Mutating a minibinder against Haemophilus influenzae cytidine deaminase

A tyrosine, with its broad ring and polar tip, stands out among the leucines and amide side chains of one helix in the CMP/dCMP-type deaminase domain of Haemophilus influenzae cytidine deaminase. That helix and its surroundings are the target for an 88-residue helical minibinder. All structures and binding effects here are predicted by computation, and none has been measured.

Target sequence: DHQDDLINQAILAANQSHCPYSNSPHGIAILFKNGDMVTGRYAENAAFNPSLPALQTALNFAYLNDKKLSDIERIVMAEKALKLSHKTMAETLLSTLTSVELEYYSL

Starting binder: NIFIAMGILDAISIAFSKGMSKKEKRKAVEKQQKENLKLLKKSLIEMIYETSGNDKKKIKKKAKKAKKIIKEYKKGYEIILDIIDKMN

The tyrosine is target Tyr63, and binder helices 1 and 3 both lie against it. Binder helix 2 runs from target Pro50 to Phe61 and forms salt bridges with target Arg41. Each design below mutates the reference, meaning the best binder so far, and is compared with it.

1. I48L/I69N is predicted to destabilize the complex severely, so the starting binder remains the reference. Binder Ile69 on helix 3 rests against target Asn60, Tyr63 and Leu64, while Ile48 on helix 2 only grazes that leucine. The mutant cannot be placed reliably, so its contacts are unknown. An amide may suit this largely nonpolar patch poorly, but neither mutation is tested alone.

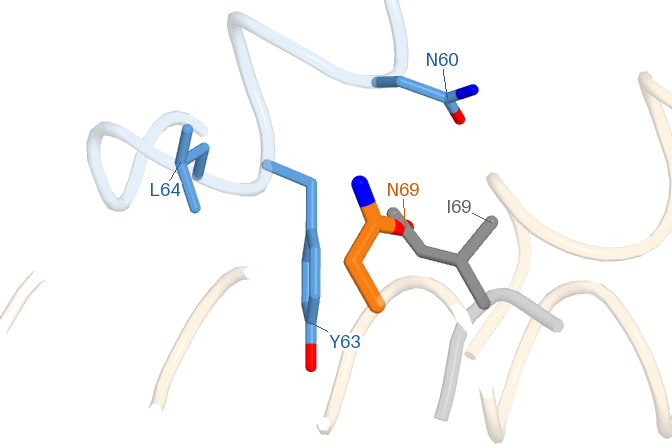
I69N beside target Asn60, Tyr63 and Leu64, with the old side chain gray, the new one orange and target residues blue. Only one of the repeated predictions is pictured each time, with dashes for its possible hydrogen bonds; only those that persist from model to model count as bonds in the text.

2. L9Q/D10N is predicted to stabilize the complex and becomes the reference. On binder helix 1, Leu9 hardly reaches target Leu93, and Asp10 has no lasting partner. The new Gln9 lies against target Met89 and hydrogen bonds to its backbone, while Asn10 bonds to target Gln56. Amides can both donate and accept hydrogen bonds, which plausibly puts two underused positions to work, though their shares cannot be separated.

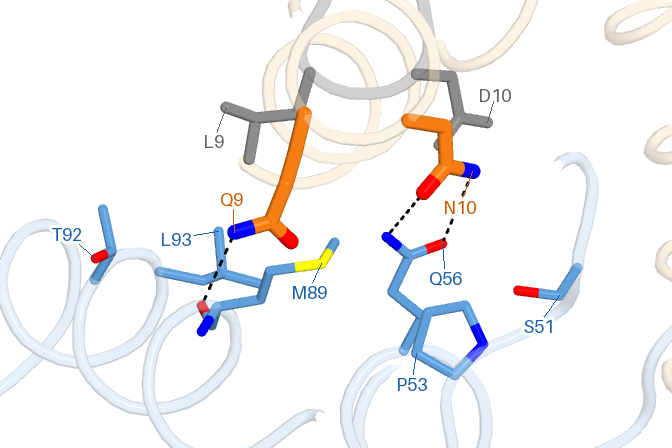
L9Q/D10N with target residues including Gln56, Met89 and Leu93.

3. K65Q leaves predicted stability about the same and is not kept. Lys65 on binder helix 3 contacts target Tyr63 and Leu64, bonds to the Tyr63 backbone and forms a salt bridge with target Asp66. Glutamine preserves this arrangement with a hydrogen bond replacing the salt bridge, suggesting that a long donor side chain matters more than charge.

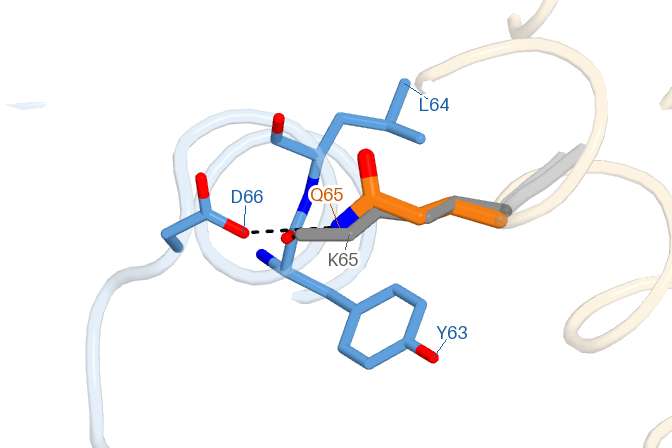
K65Q next to target Tyr63, Leu64 and Asp66.

4. M6H/Q32L is predicted to destabilize the complex greatly and is dropped. Binder Met6 sits on target Gln56 and Leu59, whereas histidine lodges among target Pro53, Leu55, Met89, Ala90 and Leu93. The hydrogen bonds gained in design 2 disappear, as if helix 1 has shifted to accommodate the rigid ring. On binder helix 2, position 32 also trades target Pro50 for glancing contacts, so either mutation could contribute.

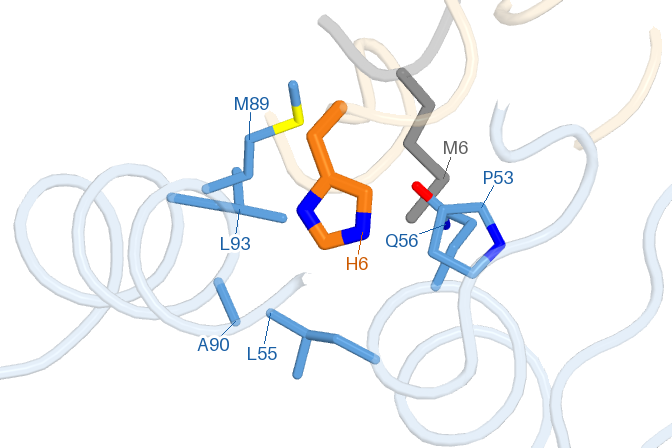
M6H, with the old binder laid onto the new pose, among target Pro53, Leu55, Gln56, Met89, Ala90 and Leu93.

5. For I2W/N10H, the prediction is a large destabilization, and the reference stands. Binder Ile2 meets target Leu59, Leu69 and Leu97, and tryptophan exchanges Leu69 for Asn60. Binder His10 still bonds to target Gln56, but binder Phe3 and Met6 lose target Asn60 and Leu59, respectively. Two bulkier rings may disturb the seating of helix 1.

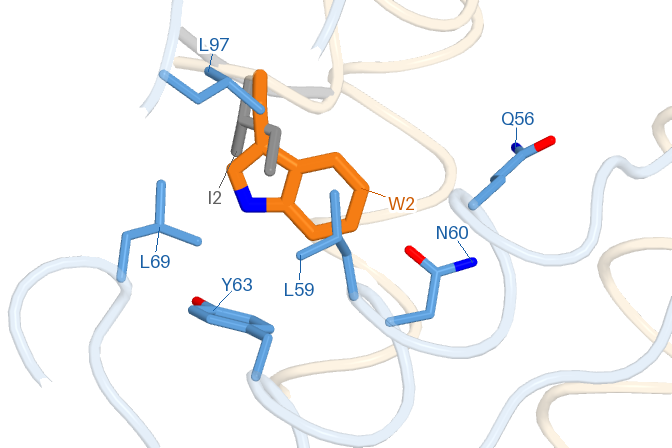
I2W with target residues including Leu59, Asn60, Leu69 and Leu97.

6. I2V/L39A has little predicted effect on the complex and is not carried forward. Binder Val2 retains only target Leu97. Binder Leu39 on helix 2 covers target Ala43, Glu44, Ser51 and Leu52, while alanine just brushes the last two. Both positions seem to tolerate trimming, perhaps helped by binder Leu40 picking up target Leu52.

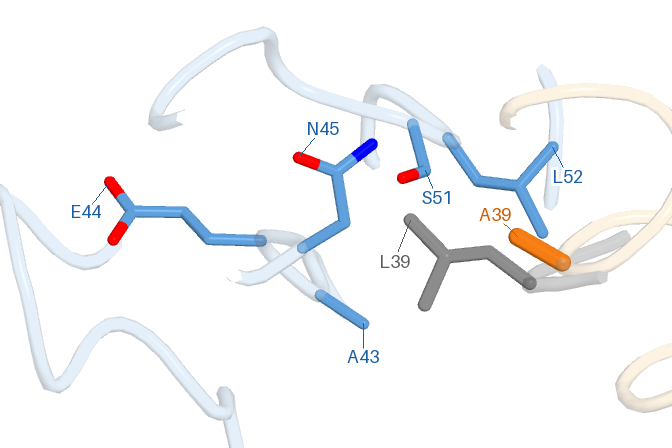
L39A near target Ala43, Glu44, Asn45, Ser51 and Leu52.

7. T51S is predicted to stabilize the complex, giving a new reference. This residue on binder helix 2 touches target Phe61 both before and after. Serine keeps the hydroxyl and sheds a methyl group, and unbranched side chains generally fit helices more easily, but the contacts themselves do not explain the gain.

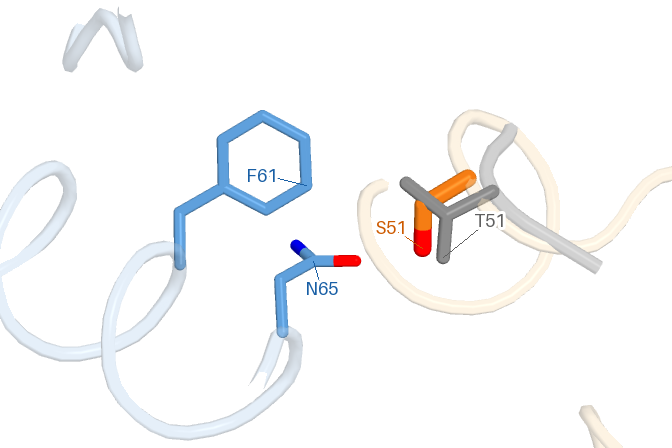
T51S beside target Phe61 and Asn65.

8. M47E/M87Q is predicted to stabilize the complex slightly, and both mutations are kept. Met47 on binder helix 2 lies against target Asn60, Phe61 and Leu64. Glutamate retains the latter two and adds a hydrogen bond to target Asn65, so its carbon stem and polar end may suit this mixed surface. Binder loop residue 87 makes no lasting contact either way, although a contribution cannot be excluded.

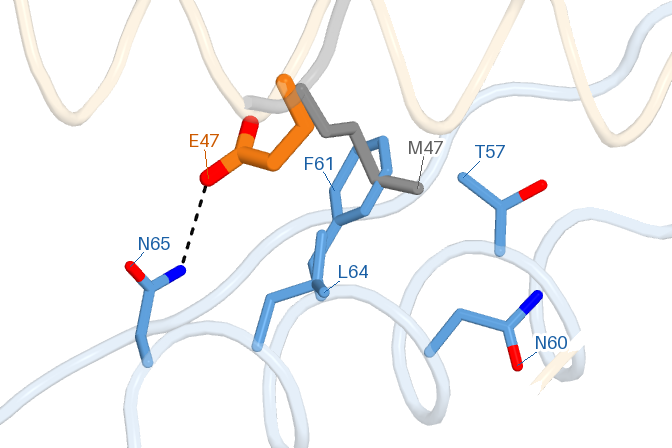
M47E among target Thr57, Asn60, Phe61, Leu64 and Asn65.

9. With Q32H, predicted stability is essentially unchanged, and so the reference stays. Binder residue 32 moves from target Pro50 to Phe48, which binder Lys31 and Glu35 now also touch. Meanwhile, the salt bridge from binder Glu46 to target Arg41 is lost, as is a bond from binder Asn36 to the target backbone. The gains and losses may cancel.

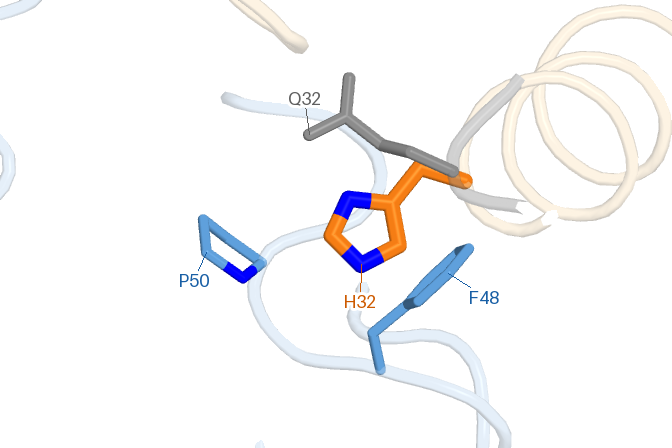
Q32H with target Phe48 and Pro50.

10. Q9V/N10L is predicted to destabilize the complex and is discarded. In the reference, both binder amides bond to target Gln56, and Gln9 also bonds to the backbone of target Met89. Valine still touches Met89, and leucine meets target Pro50, Pro53 and Gln56, but neither side chain can hydrogen bond. Nonpolar packing apparently fails to make up the difference.

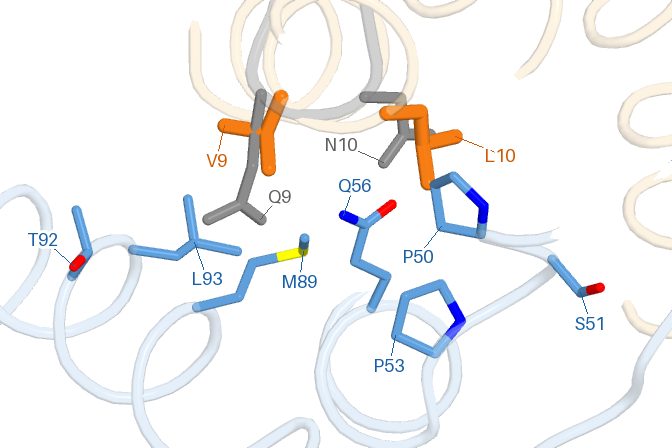
Q9V/N10L with target residues including Pro50, Pro53, Gln56 and Met89.

11. Q9I/Q87M is predicted to destabilize the complex, leaving the reference in place. Binder Ile9 touches target Met89 without glutamine's hydrogen bonds, and neighboring Asn10 loses its bond to target Gln56. Binder residue 87 still has no partner. Position 9 is the likelier cause, though this design also reverses part of design 8.

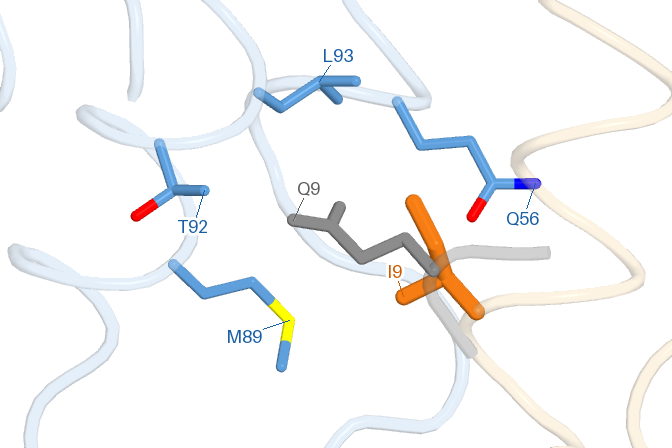
Q9I near target Gln56, Met89, Thr92 and Leu93.

12. S52A is predicted to be roughly neutral and is not adopted. Neither serine nor alanine at this position on binder helix 2 holds a contact with the target. Some packing shifts elsewhere, with no evident net effect.

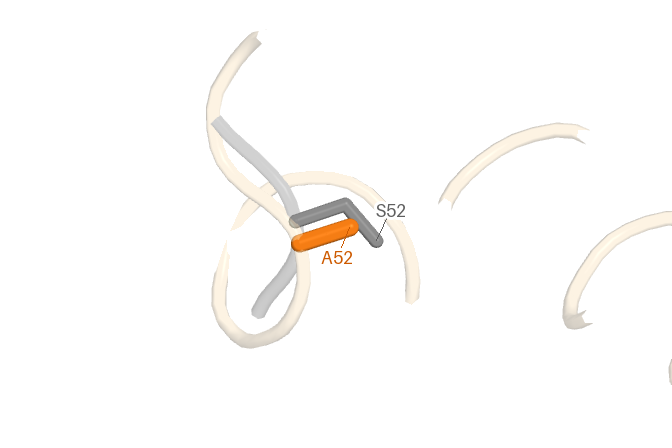
S52A, with no target residue close enough to be drawn.

13. K65R/I69V makes little difference to predicted stability, so the reference holds. Binder Arg65 keeps lysine's interactions, including the salt bridge to target Asp66. Binder Val69 retains target Tyr63 but no longer reaches Asn60 or Leu64. A smaller nonpolar residue thus seems acceptable here, at least alongside arginine and new hydrogen bonds elsewhere.

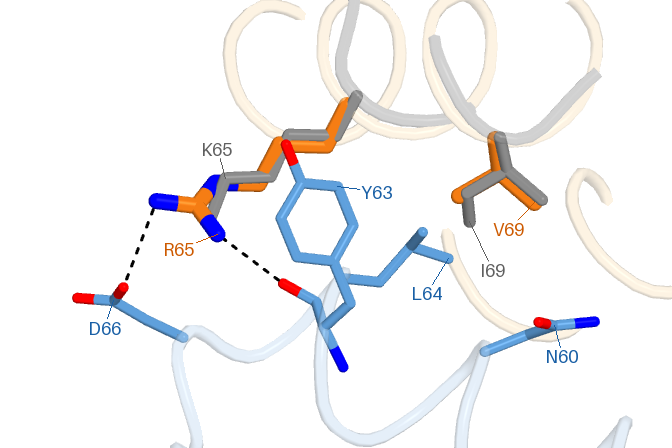
K65R/I69V beside target Asn60, Tyr63, Leu64 and Asp66.

14. S13P/Q32H yields a slight predicted stabilization and becomes the reference. Binder His32 now contacts target Asn49 as well as Pro50, while position 13 on helix 1 has no lasting contact before or after. Binder Ser51 and Tyr73 gain hydrogen bonds to target Asn65 and Gln56, respectively. Since Q32H alone is neutral in design 9, proline may help indirectly by reshaping helix 1, on its own or together with histidine.

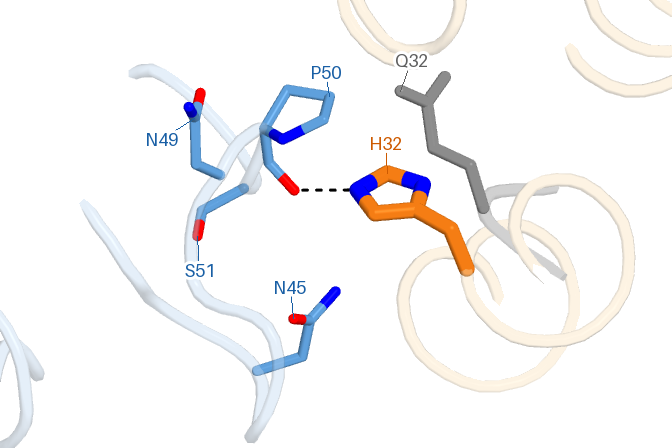
Q32H near target Asn45, Asn49, Pro50 and Ser51.

15. I70V/Y73R is predicted to destabilize the complex and is set aside. Tyr73 on binder helix 3 leans on target Gln56 and hydrogen bonds to both Gln56 and Asn60. Arginine keeps only the bond to Gln56, so a flexible chain may be a poor substitute for the ring and hydroxyl. Binder position 70 has no steady target contact, but could affect the binder's own packing.

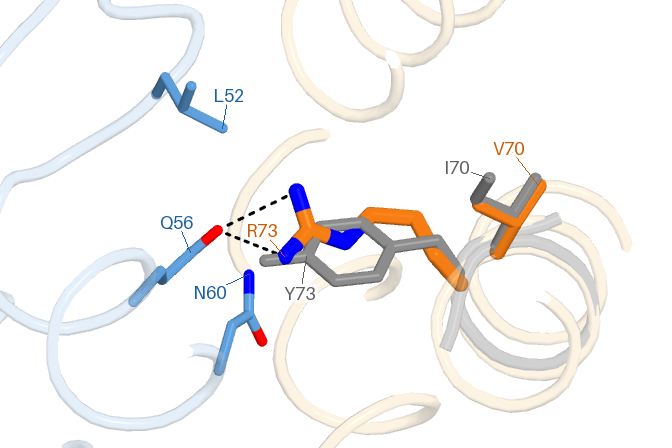
I70V/Y73R with target Leu52, Gln56 and Asn60.

16. L39Y destabilizes the modelled complex, and leucine stays. Binder Leu39 contacts target Glu44, Asn45 and Leu52. Tyrosine keeps Leu52, reaches target Ala43 and Ser51, and bonds to target His18, yet these additions bring no benefit. The ring may be too large for this spot. Binder Glu46 also loses its salt bridge, although design 9 tolerates that loss.

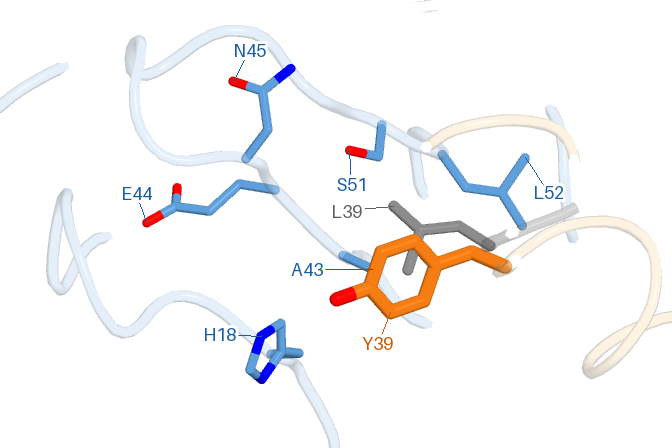
L39Y among target His18, Ala43, Glu44, Asn45, Ser51 and Leu52.

17. M6L/K62W is predicted to destabilize the complex strongly and is rejected. Binder Leu6 keeps target Gln56 but swaps Leu59 for Leu93, and binder Gln9 loses its hold on target Gln56 and Met89. On binder helix 3, Trp62 replaces lysine's hydrogen bond to target Asn65 with packing against Leu64 and Asn65. The disruption on helix 1 recalls design 4, but either mutation could be responsible.

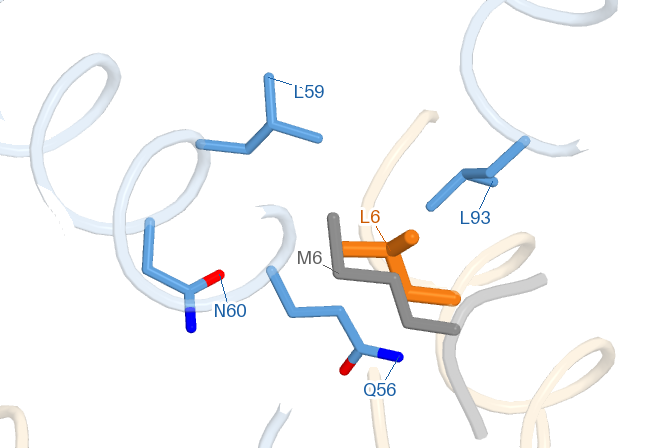
M6L beside target Gln56, Leu59, Asn60 and Leu93.

18. A15I/E35Q is predicted neither to stabilize nor to destabilize the complex appreciably, and is not kept. Binder position 15 remains without a partner. On helix 2, binder Glu35 only skims target Asn45, while glutamine settles against Asn45 and Ala47 and bonds to the Ala47 backbone. Extra contact with this target loop appears to add little.

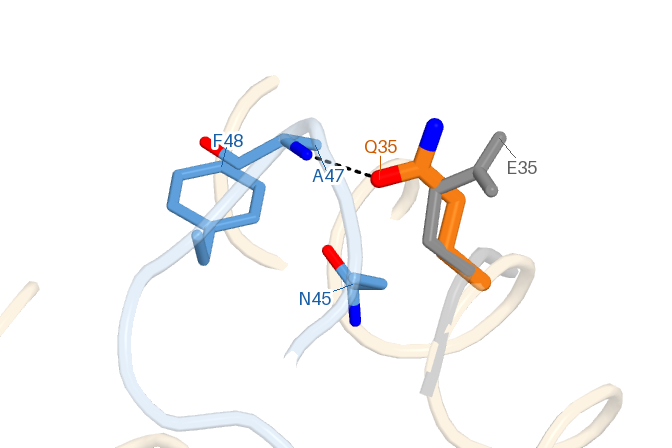
E35Q next to target Asn45, Ala47 and Phe48.

19. Q9Y/L39V comes out about level in predicted stability, and the reference is retained. Binder Tyr9 gives up glutamine's hydrogen bonds and rests on target Leu93, while binder Val39 keeps only target Leu52. The bonds at position 9 therefore seem replaceable, perhaps by aromatic packing or by new contacts elsewhere, such as a bond from binder Asn36 to target Asn45.

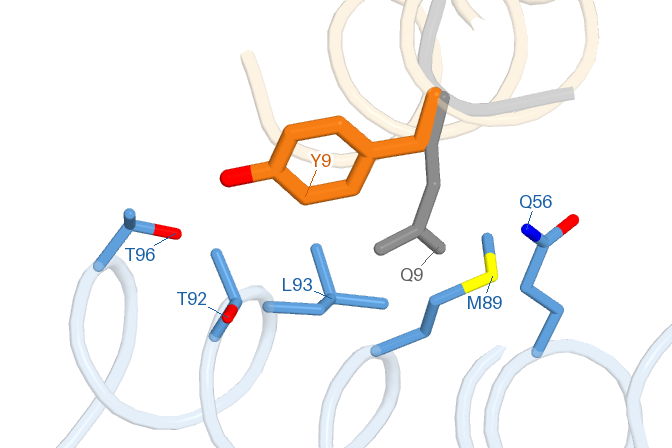
Q9Y with target Gln56, Met89, Thr92, Leu93 and Thr96.

The best binder overall is design 14, which carries L9Q/D10N/S13P/Q32H/M47E/T51S/M87Q. Its complex is predicted to be far more stable than the starting one, and its interface is modelled with confidence.

Final binder: NIFIAMGIQNAIPIAFSKGMSKKEKRKAVEKHQKENLKLLKKSLIEEIYESSGNDKKKIKKKAKKAKKIIKEYKKGYEIILDIIDKQN

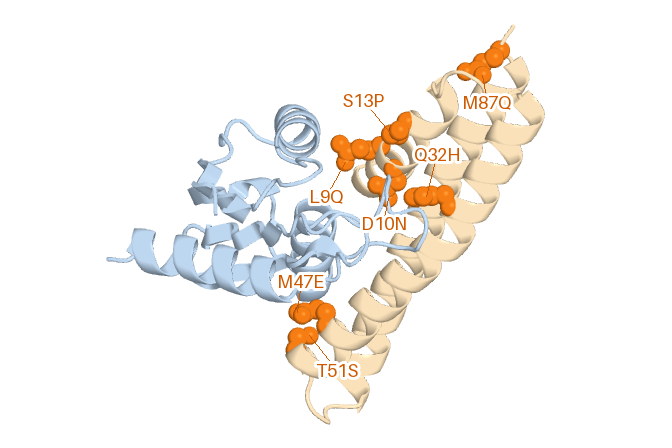
The whole final complex, with the target pale blue, the binder pale orange and side chains that differ from the start as orange spheres.

For this target, the predictions favor nonpolar packing along the helix bearing Tyr63, combined with hydrogen bond partners for its amides. Target Gln56 is met by binder Gln9, Asn10 and Tyr73, and target Asn65 by binder Glu47, Ser51 and Lys62. Amides are favored at binder positions 9 and 10, although tyrosine at 9 is tolerated alongside L39V. Serine at 51 is the only gain traced to a single mutation.

For packing, the predictions favor keeping binder Met6 against target Gln56 and Leu59, with modest aliphatic side chains at binder positions 2, 39 and 69. Binder Phe3 and Leu44 also sit in the interface but are never varied. Binder position 65 accepts lysine, arginine or glutamine, all long donors able to reach target Asp66, and histidine at binder position 32 is favored only in company with Pro13.

The predictions argue against tyrosine at binder position 39. With less certainty, since the evidence comes from paired mutations, they also disfavor histidine or leucine at 6 or 10, valine or isoleucine at 9, tryptophan at 2 or 62, asparagine at 69 and arginine at 73. Overall, they favor side chains that fit the available space and pair with the target's polar groups over those that simply add bulk.